The target was a bacterial acyl-CoA thioester hydrolase with the sequence: MHTLPIQLRFNDIDTMGHVNNAVIMEFFDLGKARFFHECGFDTDMEDFTVMVVHVEVDFRGQIHLYDNVSVETAVERVGNKSLHLFQRVVKADGTLCAECRTVMSGYSRSAGTSAAIPDAVRALLTA

The starting binder was a nanobody (VHH) with the sequence: QVKLQESGGGLVQPGGSLRLSCASSVPVSSLDDAGWYRQAPGKQRELVAGITSGGSTTYADSVKGRFTISRDDAKNTVFLQMNSLTTEDTAVYYCNAPLDEGELVAEYWGQGTQVTVSS

Predicted complex (target, then binder):
Amino acid sequence: MHTLPIQLRFNDIDTMGHVNNAVIMEFFDLGKARFFHECGFDTDMEDFTVMVVHVEVDFRGQIHLYDNVSVETAVERVGNKSLHLFQRVVKADGTLCAECRTVMSGYSRSAGTSAAIPDAVRALLTA
Amino acid sequence: QVKLQESGGGLVQPGGSLRLSCASSVPVSSLDDAGWYRQAPGKQRELVAGITSGGSTTYADSVKGRFTISRDDAKNTVFLQMNSLTTEDTAVYYCNAPLDEGELVAEYWGQGTQVTVSS
Repeated sequence: MHTLPIQLRFNDIDTMGHVNNAVIMEFFDLGKARFFHECGFDTDMEDFTVMVVHVEVDFRGQIHLYDNVSVETAVERVGNKSLHLFQRVVKADGTLCAECRTVMSGYSRSAGTSAAIPDAVRALLTA
Repeated sequence: QVKLQESGGGLVQPGGSLRLSCASSVPVSSLDDAGWYRQAPGKQRELVAGITSGGSTTYADSVKGRFTISRDDAKNTVFLQMNSLTTEDTAVYYCNAPLDEGELVAEYWGQGTQVTVSS
């Protein structure tokens, strides 16, 4: 799995002393963005992109300011026009804090419709 | 509107076999791909097997060599053949399929079927 260390900020913490659930969603988004960047998939390419169509999140444990946490990202499966990702937020000791399944649709900007994942992109996502 | 309905679950002894079926209210040939997931009590839901419209398959490491996913366009059904079952395979099994709805792909789930492996 791809792993991205997260630098927690004071403002990530809510009034209950934990990282806010909305902020954890931002960690998942950053994990995806970094994963795509590092595998070479340019989501800003002229015509083809992927768009989130479904997200499931389970919050399994609280995160506190001085915790060392990372986002893990893996491709779960790749359909013809769909991309399924699995992600976790984990502490350095292996404690599971949150998990997320994301379904993305291939999309053509010019056509304004769903689009098959190009073979070149598929190869990058599964390498 | 789109409905996926699992069947074929039940109680089986270790070493036994079951065949799960996922009946689709739309042609199986129109699905973007199909997958079987499972969730054991107190555990997260996990992918078991997937099959693309082109017939390519993916399996979780824990089931490779024991489980086979297949599709039958004539029967409008996706199957999961489960052999050499162990107690660790006890879970609710869910059928999942993305469907191309024109503008974007949408995901659909069945209601699940219970598989229990115990002696």

The site lay mainly on the target's strands, including E76, R77, S82, R101, S105 and S114, and on the loop from G79 to K81. The nanobody met it with CDR1, CDR3 and several framework residues. All structures and binding outcomes here were predicted computationally, and none was measured. Residues are numbered sequentially along each chain, without an antibody scheme. Each step altered the parent sequence, meaning the best binder so far.

## Step 1: G35E and E107D

G35E in CDR1 with E107D in CDR3 left the nanobody a much weaker predicted binder. G35 had grazed target R77, and E107 had formed a salt bridge with target R101. The variant could not be placed reliably, so crowding at position 35 and the shorter reach of aspartate remained only possible explanations.

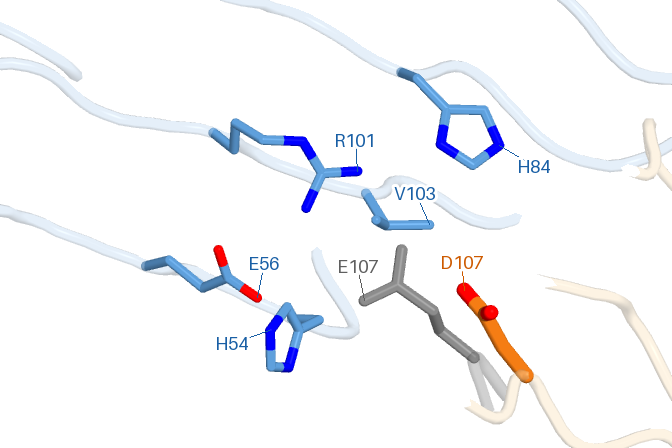
E107D near target E56 and R101, with the variant laid onto the parent's pose (old side chain gray, new one orange, target residues blue). Only one of the repeated predictions is pictured each time, with dashes for its possible hydrogen bonds; the description keeps to bonds found in a majority of the models.

## Step 2: G35F and T52K

The variant pairing G35F with T52K in CDR2 showed a large loss of predicted affinity. The original residues had only brushed target R77 and V78, respectively, and again no dependable pose emerged. Both replacements for G35 were bulky, suggesting limited room there, though neither was tested alone.

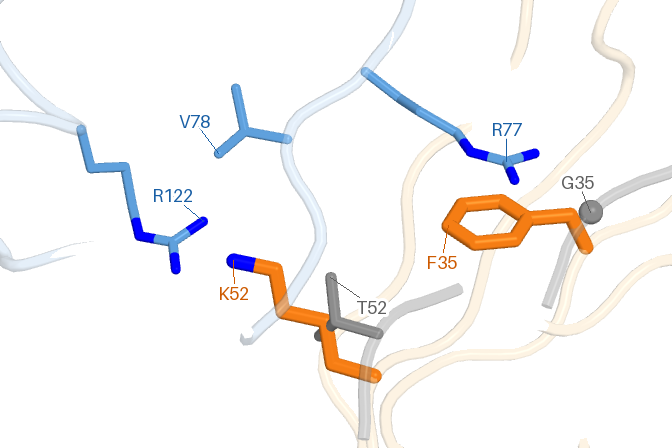
T52K and G35F with target R77, V78 and R122.

## Step 3: S53T and A97L

Consider S53T in CDR2 with A97L in CDR3, which tended to worsen predicted binding. Threonine, like serine, made marginal contact with target N80. Leucine lost alanine's slight contact with target R77, and binder P98 came away from target S82, so the larger side chain may have disturbed the base of CDR3.

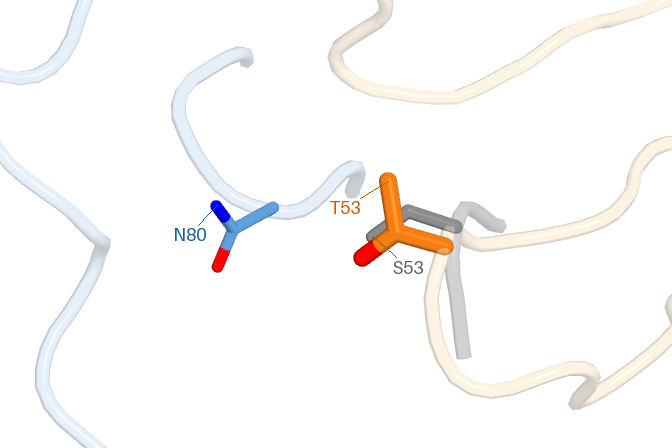
S53T beside target N80.

## Step 4: D32L and D33Y

D32L and D33Y in CDR1 made the nanobody a far weaker binder in the prediction. D32 had hydrogen-bonded to the target backbone from N80 to S82, while D33 had formed a salt bridge with target R77. Neither replacement offered a carboxylate to these partners, but the pose was too uncertain to show what happened.

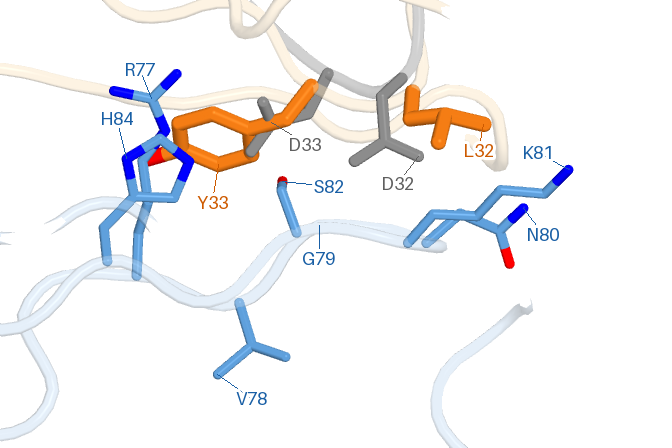
D32L and D33Y near target R77 to S82, with the variant laid onto the parent's pose.

## Step 5: P98S and L104G

The CDR3 variant P98S with L104G gained predicted affinity and became the parent sequence. P98 had rested on target S82, whereas serine lightly touched R77, S82 and H84. Glycine gave up leucine's packing against target M51, V53, S105 and Y107, and binder E103 lost its backbone bond to target S114.

Elsewhere, binder D33 gained hydrogen bonds to target S82 and H84, and binder T52 settled against target G79. A more flexible CDR3 may have let the other loops seat better.

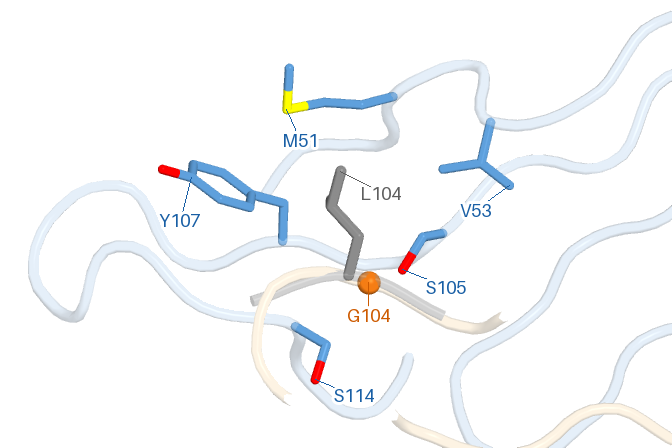
L104G with target M51, V53, S105, Y107 and S114.

## Step 6: D100L and G104Q

Consider D100L with G104Q in CDR3, which sharply worsened predicted binding. Leucine still lay against target K81 but lacked aspartate's salt bridge to it and hydrogen bond to target S114. Glutamine found no stable partner. Binder G102 also lost its hydrogen bonds to S114, suggesting that D100 had helped position the loop.

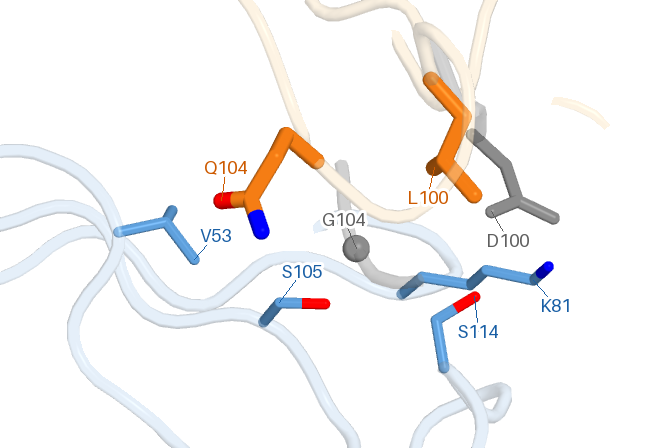
D100L and G104Q with target V53, K81, S105 and S114.

## Step 7: D32Y and V105T

D32Y with V105T left a much weaker predicted binder, with no trustworthy pose. Tyrosine put a large ring where D32 had bonded to the target loop. Threonine put a hydroxyl where V105, in CDR3, had nestled against target K81, S82 and S105. Either could have been responsible.

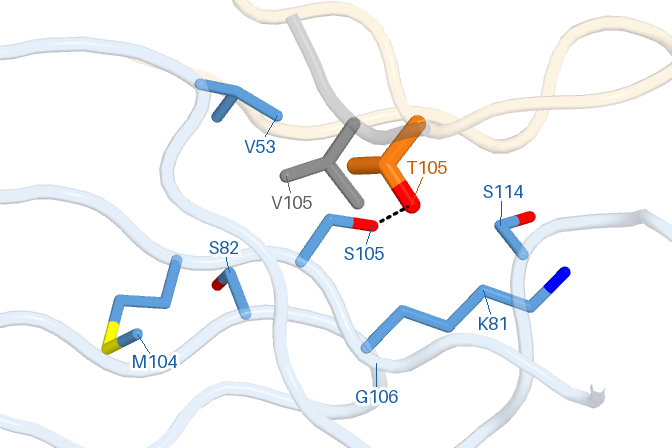
V105T near target K81, S82 and S105.

## Step 8: D100E and V105A

For D100E with V105A, predicted affinity fell steeply. Glutamate preserved the bonds to target K81 and S114, but alanine only skimmed the surface that valine had filled, and binder G102 again lost its bonds to S114. Keeping the charge at position 100 was therefore not enough in this pairing.

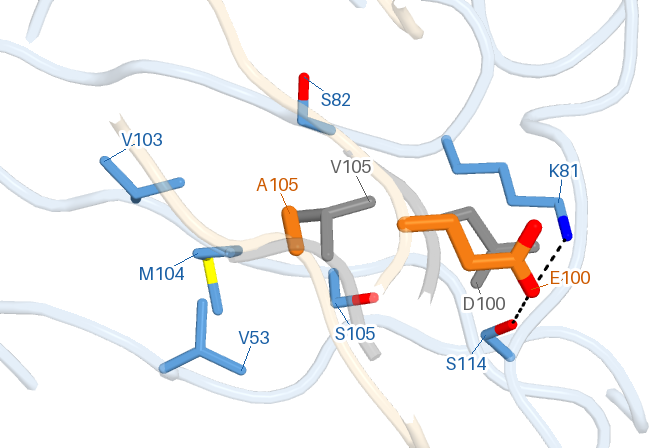
V105A and D100E with target V53, K81, S82, S105 and S114.

## Step 9: D33Y and S53T

Consider D33Y with S53T, which made predicted binding much worse. Tyrosine lay along target R77, V78 and G79 but forfeited the salt bridge to R77 and the hydrogen bonds to S82 and H84. Position 53 still just reached target N80, so the lost polar contacts of D33 seemed the likelier cause.

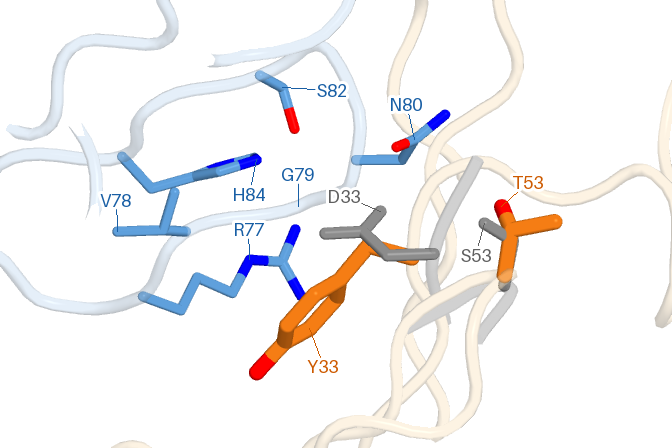
D33Y and S53T with target R77, G79, N80, S82 and H84.

## Step 10: G104H and V105M

G104H with V105M left the nanobody a weaker predicted binder. Histidine made no lasting contact. Methionine kept valine's packing and extended it to target V53, but the backbone bond to target S105 disappeared. Binder E107 and W109 also lost their contacts with target R101, suggesting that the added bulk displaced CDR3.

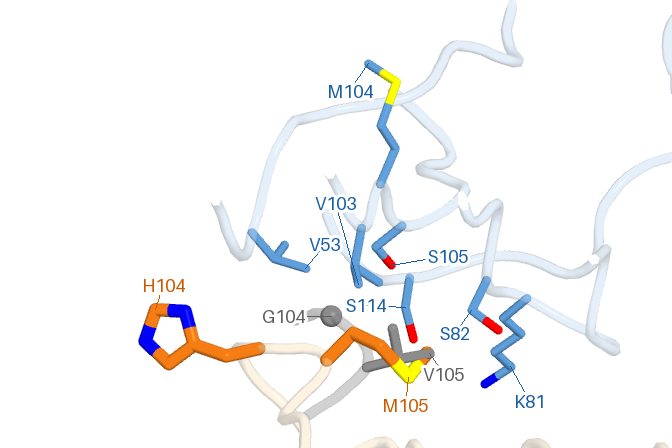
V105M and G104H with target V53, K81, S82 and S105.

## Step 11: D100H and V105L

The variant D100H with V105L showed a large predicted loss of affinity. Histidine hydrogen-bonded to target S105 but replaced neither the K81 salt bridge nor the S114 bond. Leucine contacted target V53 and S82 while leaving K81 and S105. As with the earlier replacements of D100, binder G102 lost its hold on target S114.

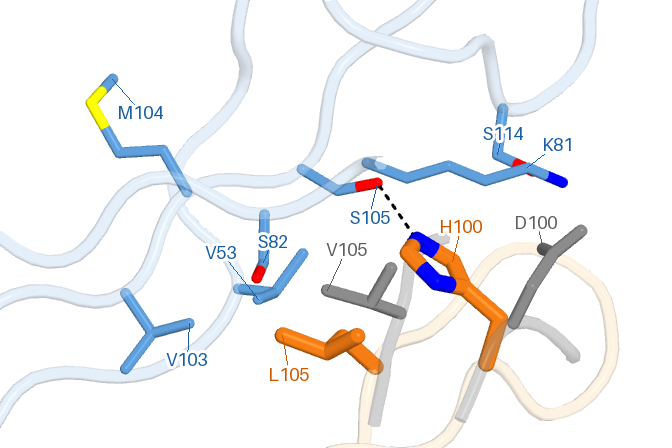
V105L and D100H with target V53, K81, S82, S105 and S114.

## Step 12: G102S and V105S

Consider G102S with V105S, which greatly worsened modelled binding. Serine at 102 kept only part of glycine's hydrogen bonding to target S114. Serine at 105 retained the backbone bond to target S105 but none of valine's packing, hinting that the nonpolar side chain mattered too.

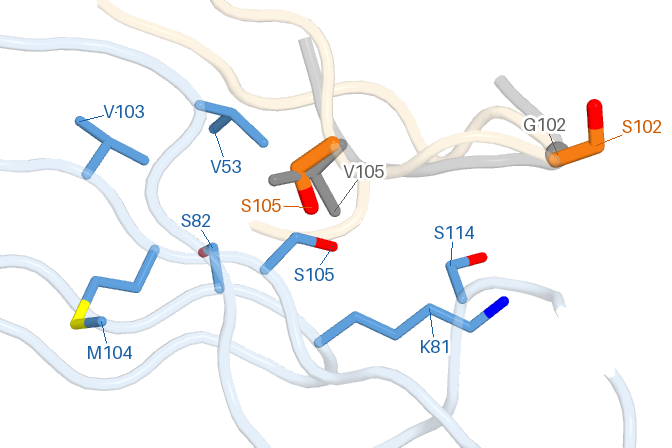
V105S and G102S with target K81, S82, S105 and S114.

## Step 13: A34W and E103Q

A34W in CDR1 with E103Q in CDR3 produced a far weaker predicted binder. The pose shifted. Position 34 gained a backbone bond to target R77, while position 103 drifted from the target's G112 to S114 stretch toward V53. Binder D32 lost its bonds to the backbone of target N80 and K81, perhaps because tryptophan's bulk rearranged CDR1.

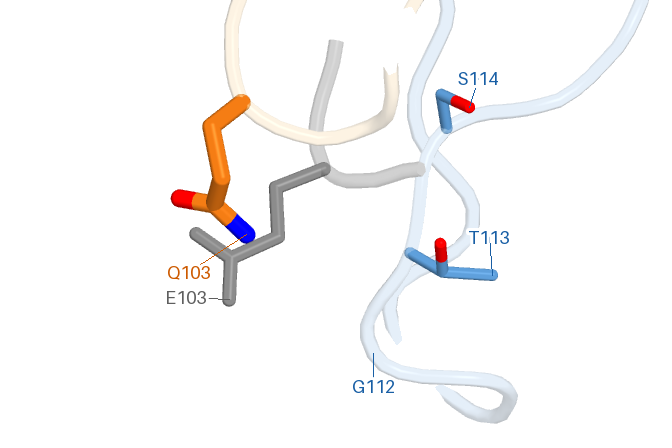
E103Q with target G112, T113 and S114.

## Step 14: D32E and D33E

With D32E and D33E, predicted affinity dropped heavily. E32 hydrogen-bonded to target N80 but lost aspartate's bonds to the loop backbone. E33 still bonded to target S82 and H84 but lost the R77 salt bridge, and framework Y37 no longer packed against target E76 and R77. Since charge was conserved, the extra length was the probable difficulty.

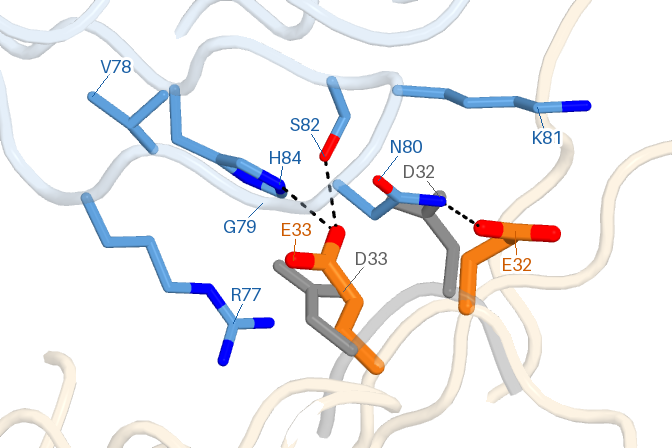
D33E and D32E with target R77, N80, K81, S82 and H84.

## Step 15: D33I and G102W

Consider D33I with G102W, which tended to weaken predicted binding. Isoleucine traded aspartate's polar bonds for nonpolar contact with target R77, G79 and H84. Tryptophan lost glycine's bonds to target S114 and found no substitute. A new salt bridge from binder E107 to target R77 apparently did not compensate.

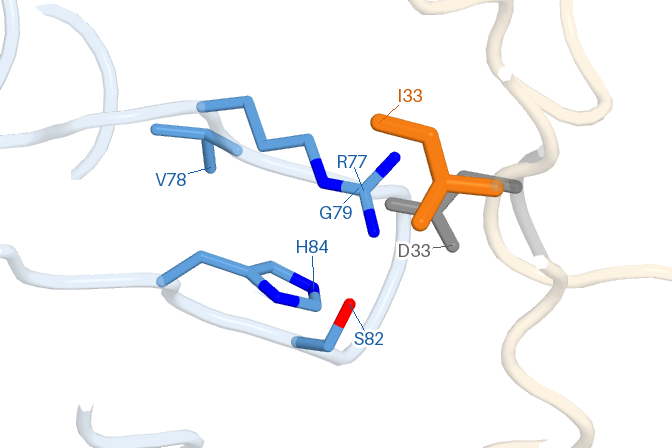
D33I with target R77, G79, S82 and H84.

## Step 16: T52S and G104L

T52S with G104L left the nanobody about as good a predicted binder as the parent sequence, which was retained. Serine loosened the contact with target G79. Leucine recovered its packing against target M51, V53, S105 and Y107, and binder E103 regained its backbone bond to target S114. Either this patch contributed little, or T52S offset its benefit.

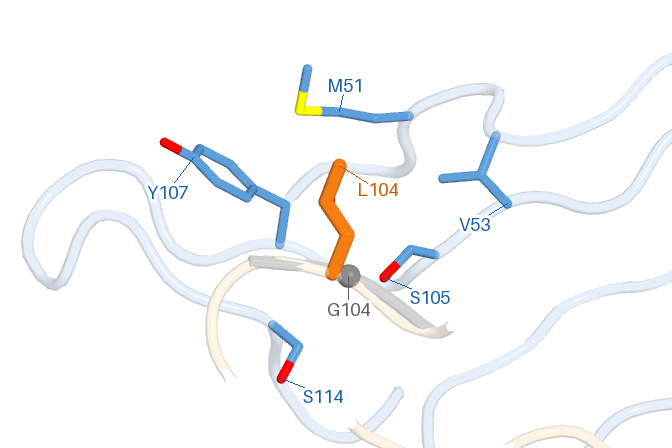
G104L with target M51, V53, S105 and Y107.

## Step 17: S98L and E103T

The variant S98L with E103T gained predicted affinity and was carried forward. Leucine packed against target H84, which serine had only grazed, while threonine stayed as peripheral as glutamate. CDR1 also adjusted: D32 lost its bonds to target S82, D33 bonded to the backbone of target N80, and the A34 backbone bonded to target R77. Covering the histidine ring was a plausible benefit, although S98L was not tested alone.

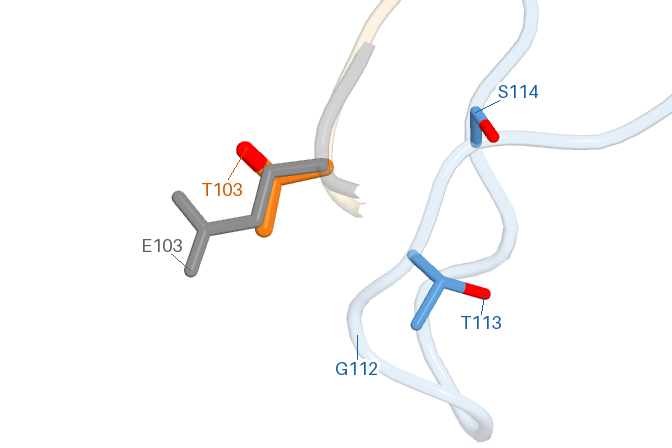
E103T with target G112, T113 and S114.

## Step 18: D32T and A106S

Consider D32T with A106S in CDR3, which improved predicted binding and gave a new parent sequence. Threonine kept the packing against target K81 but dropped aspartate's remaining hydrogen bonds, and position 106 had no stable contact before or after. Binder D33 packed against target N80 and binder V105 against target S82, while other contacts, including binder Y37's bond to target R77, were lost. These changes did not clearly explain the gain.

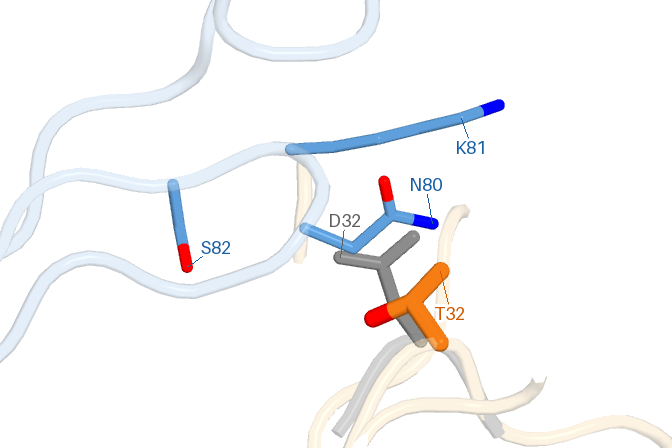
D32T with target N80, K81 and S82.

## The resulting design

The best design came from step 18, with the sequence: QVKLQESGGGLVQPGGSLRLSCASSVPVSSLTDAGWYRQAPGKQRELVAGITSGGSTTYADSVKGRFTISRDDAKNTVFLQMNSLTTEDTAVYYCNALLDEGTGVSEYWGQGTQVTVSS

It differed from the start by D32T, P98L, E103T, L104G and A106S. Its predicted binding was far better, and its interface was modelled with confidence.

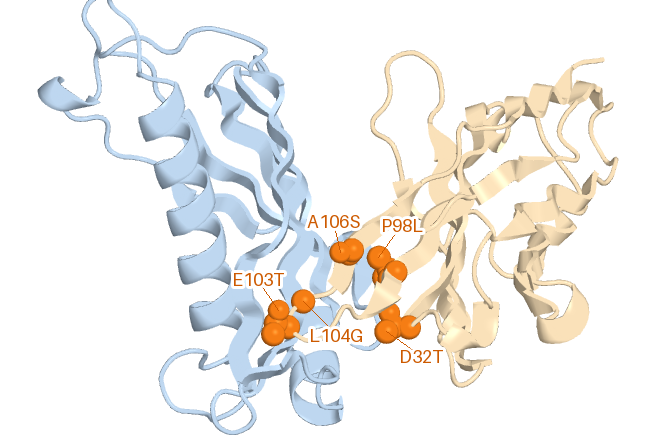
The final complex, with the target pale blue, the binder pale orange and the side chains that differ from the start as orange spheres.

## What the target wants

Because substitutions came in pairs, preferences at single positions remained inferences. In CDR3, the predictions favored aspartate at 100 against target K81 and S114, glycine at 102 bonding through its backbone to target S114, and valine at 105 against target K81, S82 and S105. Leucine at 98 suited target H84, while position 104 accepted either glycine or leucine.

In CDR1, they favored aspartate at 33 beside the target's G79 and N80, although its R77 salt bridge did not persist, and a compact residue such as threonine at 32. The final interface also retained binder Y37 against target E76 and R101, L47 and N96 against target R77, and E107 and W109 against target R101, with binder R45 forming a salt bridge to target E56.

The predictions argued against long or bulky side chains at binder positions 32 to 35, and against replacing D100, G102 or V105, even conservatively. Added packing tended not to pay when it came at the cost of backbone hydrogen bonds to target S105 or S114.